# Tuning a minibinder against a ChrR-like cupin

A loop glutamate stands out on this target, a ChrR-like cupin domain-containing protein from Dikarya, because it hydrogen-bonds to the backbone of two consecutive residues in a 92-residue minibinder. Every structure and binding effect here is computed, and none has been tested experimentally.

Target sequence: MPKLESEFKPASSIASQASHNGTLTQRVLSHDSDTGDKTVLLAHSPGAKWGNTEDDETSTCIHEYWEECYIIEGRLYDVGKKLWFEAGSYCCRPPGMVHGPYRADEVVGCREVAWVRYPAKTV

Starting binder: LRRQVERLAEELERQPRFPLANRVLAEIARRMLEGLAAGTPEGRAAAEKNARRFRNLAGNVLDDPHVFDDPEDKARLRERFDRLRRAMERAL

Predicted starting complex, target first:
């Protein structure tokens, strides 16, 4: 089913799902159930770590989908690159791009919007 | 033990779902074997590092909040990763 038509509404009116032991909250803003494509609002709690590992240099993330992200508030530390990415930052991750893992700012956490898009199947 | 790792890595790569992650995990397993085959302390250290890379990447794939709607689907993938991981640990 393609993404449904919707007008502006508060994100707080959209149901949320928790993961990562409650440190990540996801709200699905739009979803195409035929392709799996979705736009999500992600909220990482202060000091949240994900990537399911310690500060180990050997930990990385890979996705099967395209992921674009824009940081709305707070910041993310990329453990592999040893860099903070601040609010106003954008990324585009092709499928297979090695990245992260991340931790969120210790005080404000991080809120970001993400666009997930799966590679199109050929006809 | 080495042959078992190679066989399970090939088996993992043939799975239709998660082809990019499976390819990288299989390559990590092969690099672990290359490290062991060197027969040097440096080769063993590289093999141990690759074993850690495998565990971490597999865990990160399973922890992806966007992918798994069905807990059974996640459990099946976890078991495939765990079979190769255990074979790798035995070979170390």
């Amino acid at each position: 089913m393609p993404k449904l038509e919707s007008e502006f509404k508060p994100a707080s009116s959209i149901a949320s799902q928790a993961s990562h032991n409650g440190t990540l909250t996801q709200r699905v803003l739009s979803h195409d159930s035929d392709t799996g494509d979705k736009t999500v609002l992600l909220a990482h709690s202060p000091g949240a770590k994900w990537g399911n590992t310690e500060d180990d240099e050997t930990s990385t993330c890979i996705h099967e989908y395209w992921e674009e992200c824009y940081i709305i508030e707070g910041r993310l530390y990329d453990v592999g690159k040893k860099l903070w990415f601040e609010a106003g930052s954008y990324c585009c991750r092709p499928p297979g791009m090695v990245h992260g893992p991340y931790r969120a700012d210790e005080v404000v956490g991080c809120r970001e919007v993400a666009w997930v898009r799966y590679p199109a199947k050929t006809v | 033990l080495r042959r078992q790792v190679e066989r399970l890595a090939e088996e993992l790569e043939r799975q239709p779902r998660f082809p990019l992650a499976n390819r990288v995990l299989a390559e990590i397993a092969r690099r672990m074997l290359e490290g062991l085959a060197a027969g040097t302390p440096e080769g063993r250290a590289a093999a141990e590092k690759n074993a850690r890379r495998f565990r971490n990447l597999a865990g990160n794939v399973l922890d992806d909040p966007h992918v798994f709607d069905d807990p059974e689907d996640k459990a099946r993938l976890r078991e495939r990763f765990d079979r190769l991981r255990r074979a790798m640990e035995r070979a170390l």

That glutamate, target E64, meets the start of binder helix 2. Binder helix 3 runs along the target loop from T58 to I62, and the following binder loop reaches target Y65 and nearby strands. All mutations are in the binder.

## Trial 1: V to W at position 61

This mutation is predicted to destabilize the complex severely. The valine, in helix 3, has no steady target contact, and with tryptophan no reliable binding arrangement emerges. The large ring may crowd its surroundings.

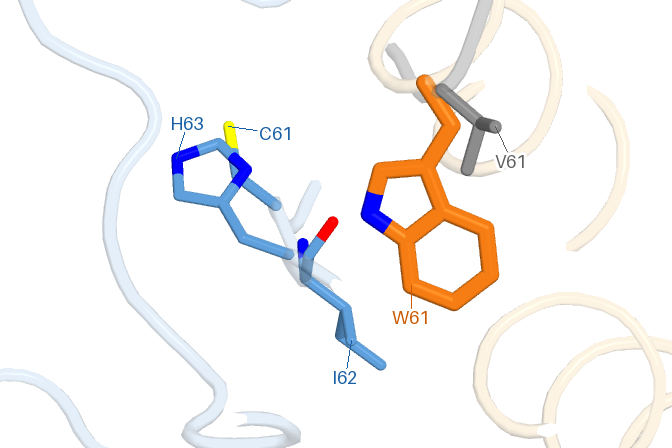
V to W at position 61, overlaid on the earlier pose, with the old side chain gray, the new one orange and target C61, I62 and H63 blue. Throughout, dashed lines are the polar contacts of just the one model drawn; the text counts only contacts that most of the models share.

## Trial 2: F to I at position 18, N to K at 56, D to M at 64

Together, these are predicted to destabilize the complex greatly. Binder F18 originally rests against target E64, while binder N56 hydrogen-bonds to target T58, and binder D64 to target H63 and Y65. The variant cannot be placed confidently. Lost hydrogen bonds may contribute, but no single mutation can be blamed.

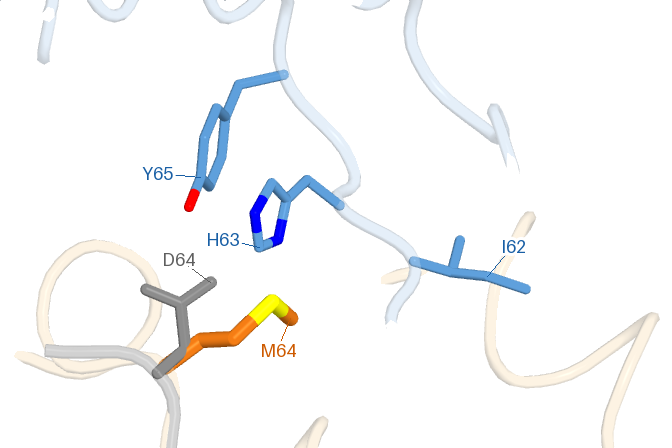
D to M at position 64, overlaid near target I62, H63 and Y65.

## Trial 3: L to M at position 57

Predicted stability is essentially unchanged, so the starting design remains the running best. From helix 3, leucine touches target I62. Methionine, similarly hydrophobic but more flexible, keeps that contact and adds target T60 without evident benefit.

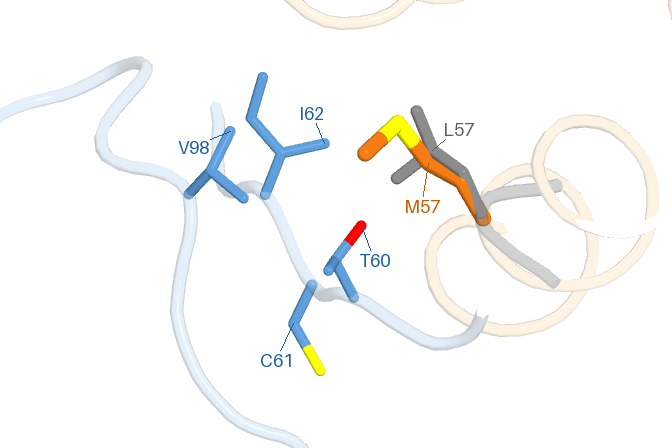
L to M at position 57, beside target T60 and I62.

## Trial 4: N to F at position 60

Strong destabilization is predicted. Binder N60, in helix 3, lies against target G51 and C61 and hydrogen-bonds to target S59 and the backbone of N52 and T60. Phenylalanine leaves the pose uncertain, plausibly because its ring is too bulky for this polar niche.

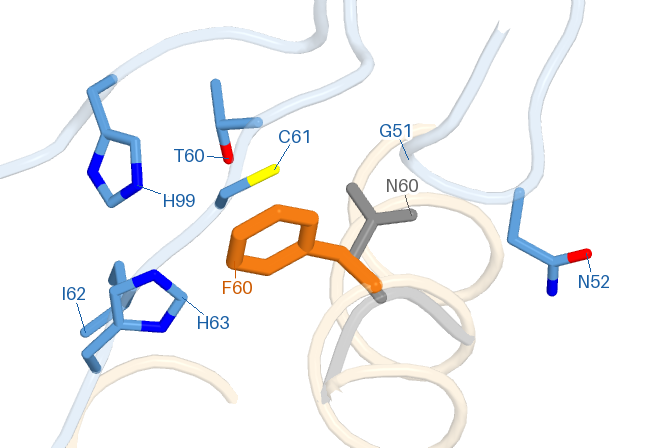
N to F at position 60, overlaid near target G51, N52, T60 and C61.

## Trial 5: L to A at position 57

Alanine is predicted to destabilize the complex. It gives up leucine's contact with target I62 and only grazes target T60, while binder N60 loses its bond to the target N52 backbone. Since methionine is tolerated, this position probably needs hydrophobic reach.

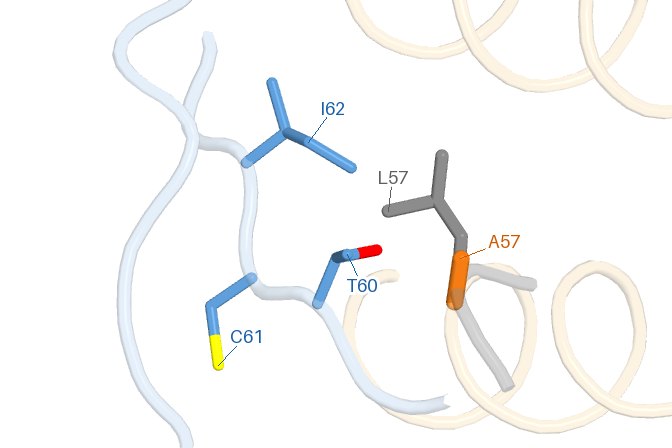
L to A at position 57, beside target T60, C61 and I62.

## Trial 6: A to Y at position 21, N to Q at 56, D to N at 63

This combination is predicted to destabilize the complex sharply. The original residues hydrogen-bond to target E64, T58 and H20, respectively, and the variant has no dependable pose. Tyrosine is the largest size change and might obstruct the approach to target E64, though its effect is not isolated.

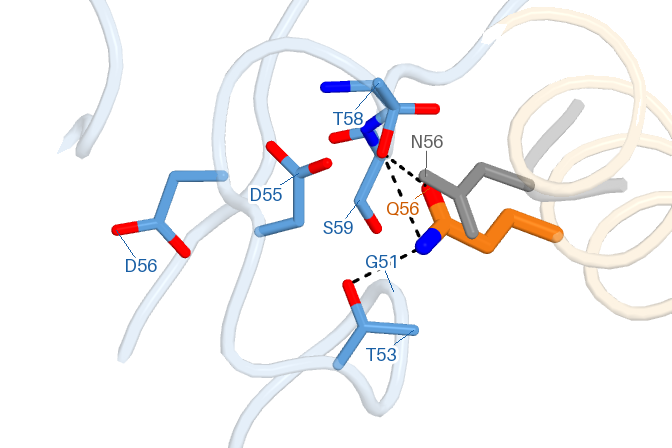
N to Q at position 56, near target D55, T58 and S59.

## Trial 7: A to D at position 21

Aspartate here is predicted to be highly destabilizing. The backbone of binder A21 bonds to target E64, so the mutation would bring two negative charges close together. Repulsion or crowding could explain why no convincing pose remains.

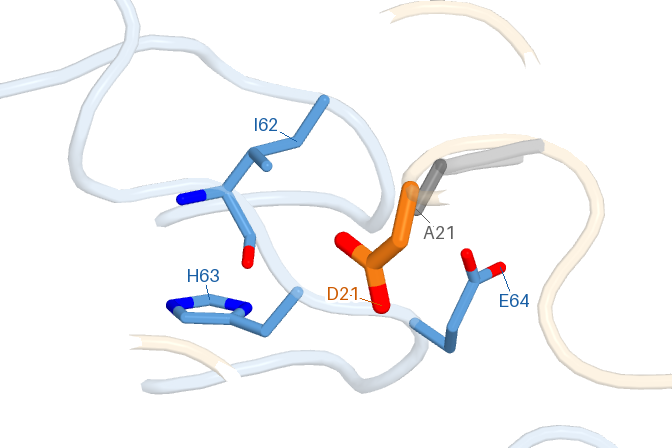
A to D at position 21, near target I62, H63 and E64.

## Trial 8: F to L at position 18, P to T at 19, P to R at 65

The prediction is a much less stable complex. Beforehand, binder F18 and, faintly, P19 touch target E64, while binder P65 contacts target L24 and bonds through its backbone to target Q26. The variant's placement is unresolved. Removing two prolines may loosen the backbone, but the effects cannot be separated.

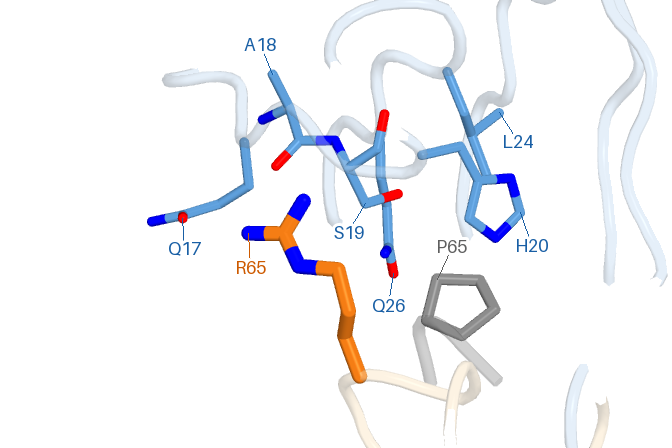
P to R at position 65, overlaid near target H20, L24 and Q26.

## Trial 9: L to M at position 20, N to A at 56, H to N at 66

These mutations are predicted to destabilize the complex heavily. In the running best, binder L20 meets target E64 and P95, binder N56 bonds to target T58, and binder H66 nestles among target K38, L42, Y65 and V116. No trustworthy pose survives, perhaps because two of these side chains shrink at once.

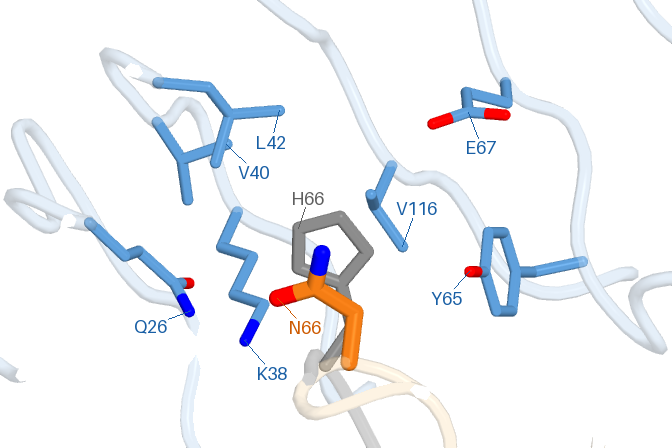
H to N at position 66, overlaid near target K38, L42, Y65 and V116.

## Trial 10: L to G at position 1, L to I at 20, L to M at 57

This set is predicted to stabilize the complex, and all three mutations enter the running best. Binder I20 keeps leucine's backbone bond to target E64 and its packing against E64 and P95, and adds target G96. Position 57 still touches target I62, and position 1 has no steady contact before or after. Because M57 alone was neutral, branched isoleucine is a plausible contributor, but the credit stays shared.

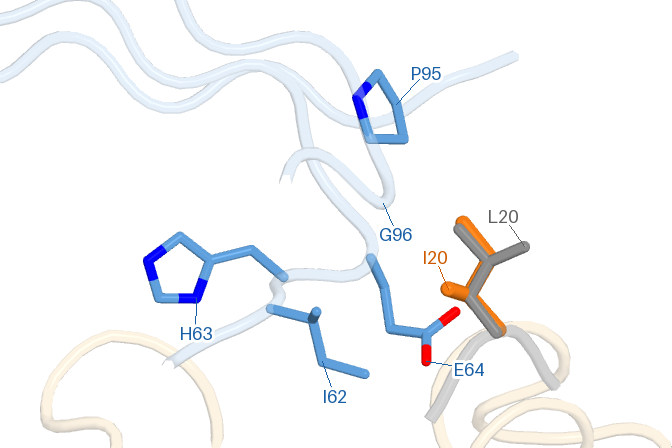
L to I at position 20, beside target E64, P95 and G96.

## Trial 11: N to S at position 60

Serine leaves predicted stability about level and is not kept. It retains contact with target C61 but loses target G51 and the bonds to the N52 and T60 backbone. A salt bridge between binder K49 and target E57 also disappears. The contacts do not explain this tolerance, though it suggests that phenylalanine's problem was bulk.

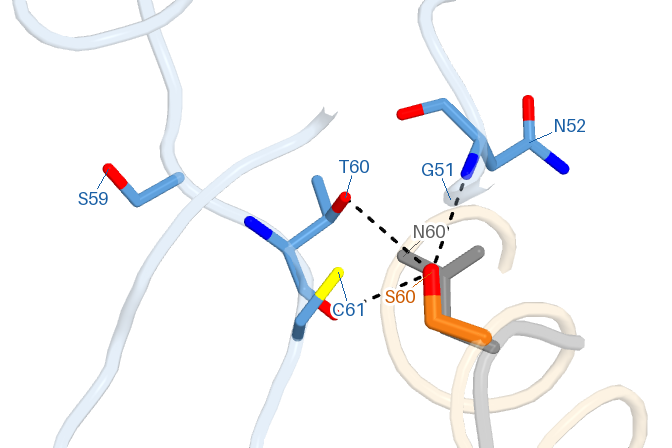
N to S at position 60, near target N52, T60 and C61.

## Trial 12: P to A at position 19

Replacing this proline is predicted to destabilize the complex greatly. It only brushes target E64, yet alanine yields no reliable pose. Proline's rigid ring may shape the start of helix 2, positioning the neighbouring backbone for that glutamate.

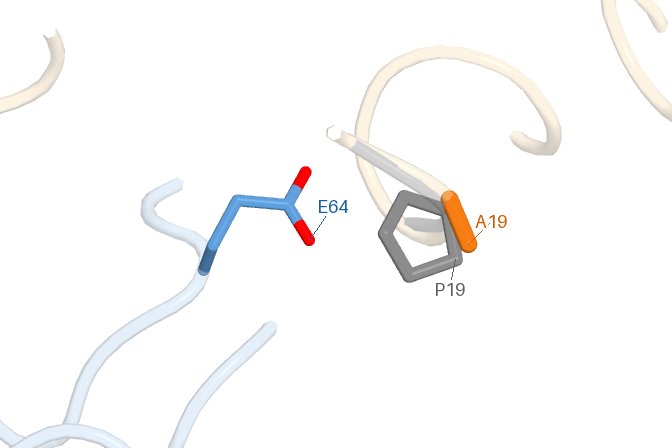
P to A at position 19, overlaid near target E64.

## Trial 13: F to L at position 18, R to E at 53, D to Q at 69

A large loss of stability is predicted. Before mutation, binder F18 contacts target E64, binder R53 contacts target T58, and binder D69 skims target H31 and K38. Afterwards the pose is uncertain. Every variant replacing F18 fares badly, but always alongside other mutations.

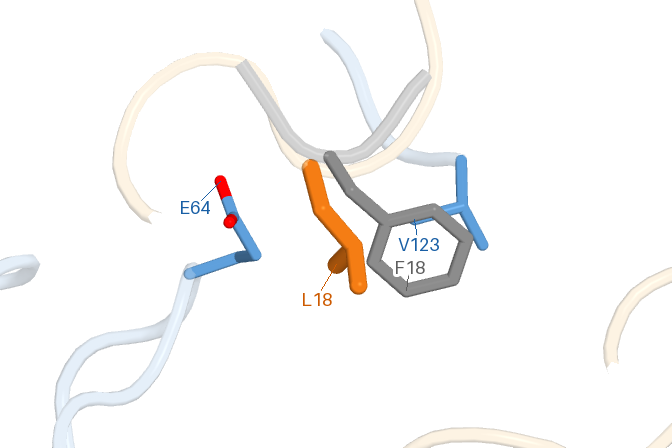
F to L at position 18, overlaid near target E64 and V123.

## Trial 14: V to M at position 67

Methionine is predicted to stabilize the complex and joins the running best. Valine in this loop touches only target Y65, whereas the longer side chain spans target H63, E64 and Y65, probably filling space better. Binder N60 also regains a bond to target S59. Binder H66 now bonds to target K38 through its side chain instead of its backbone, gains a backbone bond to target Y118 and loses contact with target L42.

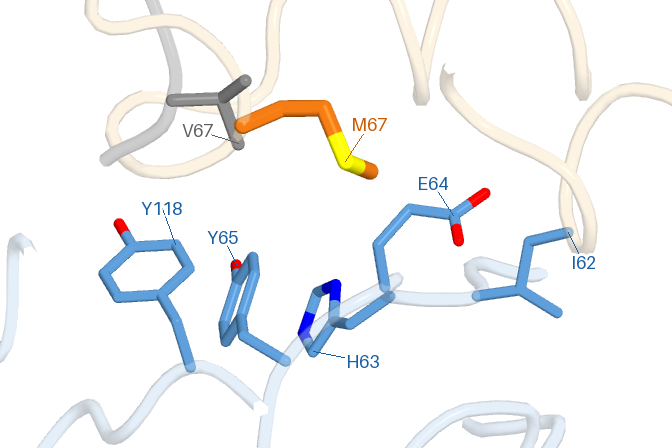
V to M at position 67, beside target H63, E64 and Y65.

## Trial 15: P to K at position 19, P to L at 65, H to E at 66

The trio is predicted to destabilize the complex severely. The binder shifts, and although its K19 gains a backbone bond to target E64, its L65 loses proline's light contacts. Binder E66 merely grazes target S19, abandoning histidine's contacts with target K38, V40, Y65, V116 and Y118. Bonds to target S59 and H20 vanish too, as does binder M67's contact with target H63. Lost rigidity and lost ring packing may both matter.

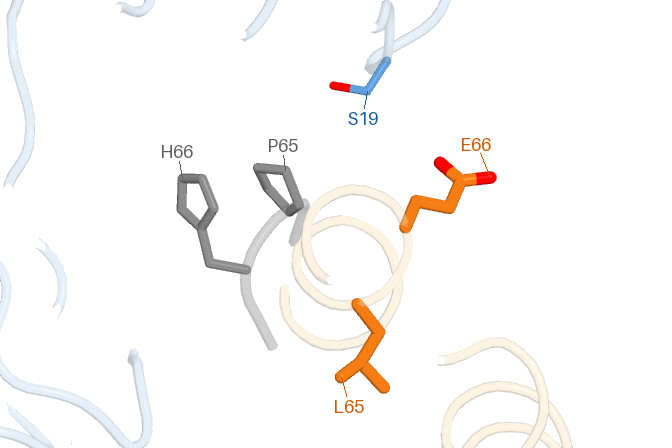
H to E at position 66 and P to L at 65, near target S19, with the old binder overlaid on the new pose.

## Trial 16: H to F at position 66

Phenylalanine is predicted to stabilize the complex and is kept. It preserves packing against target K38, V40, Y65 and V116 and the backbone bond to target Y118, and recovers target L42. Histidine's hydrogen bond to target K38 goes, as does binder N60's to target S59. This largely hydrophobic pocket apparently gains more from a nonpolar ring than from those bonds.

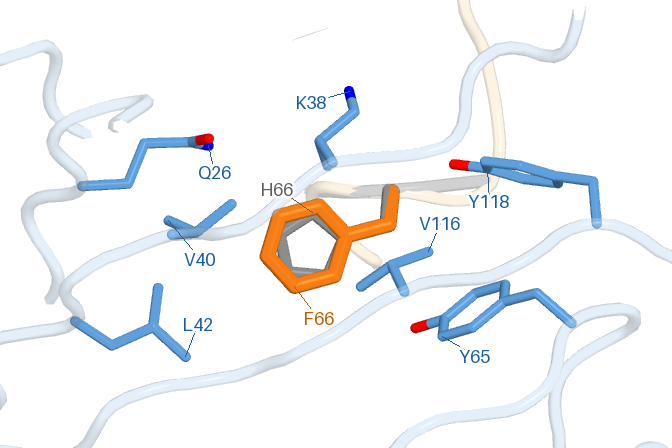
H to F at position 66, among target K38, V40, L42, Y65 and V116.

## The resulting design

The overall best carries G1, I20, M57, F66 and M67, and is predicted to form a far more stable complex than the starting design, with a confidently modelled interface.

Final binder: GRRQVERLAEELERQPRFPIANRVLAEIARRMLEGLAAGTPEGRAAAEKNARRFRNMAGNVLDDPFMFDDPEDKARLRERFDRLRRAMERAL

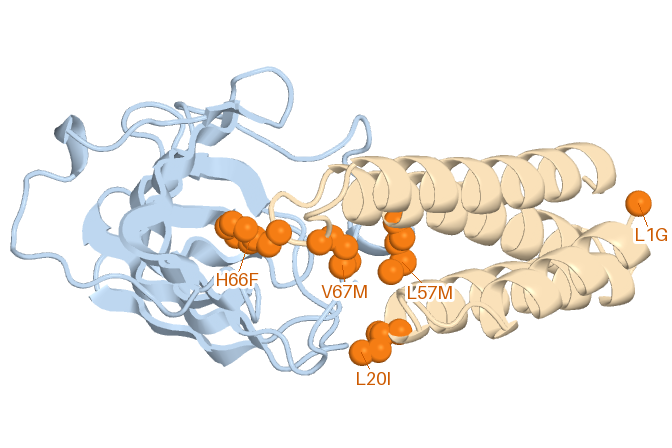
The final complex, with the target pale blue, the binder pale orange and side chains that differ from the start as orange spheres.

## What this target wants

The predictions favor hydrophobic packing around target Y65: an aromatic ring at binder position 66, reaching target V40, L42 and V116, and a long, flexible side chain at binder position 67. At target E64, they favor backbone hydrogen bonds from binder positions 20 and 21, with proline at 19, a hydrophobic residue such as isoleucine at 20 and a small alanine at 21. Binder position 57 suits leucine or methionine against target I62, while binder position 60 accepts a compact polar residue.

The predictions argue against bulky rings at binder positions 60 and 61, negative charge at 21, and alanine at 19 or 57. Keeping binder F18, N56, D63, D64 and P65 is prudent, although their individual contributions remain unresolved.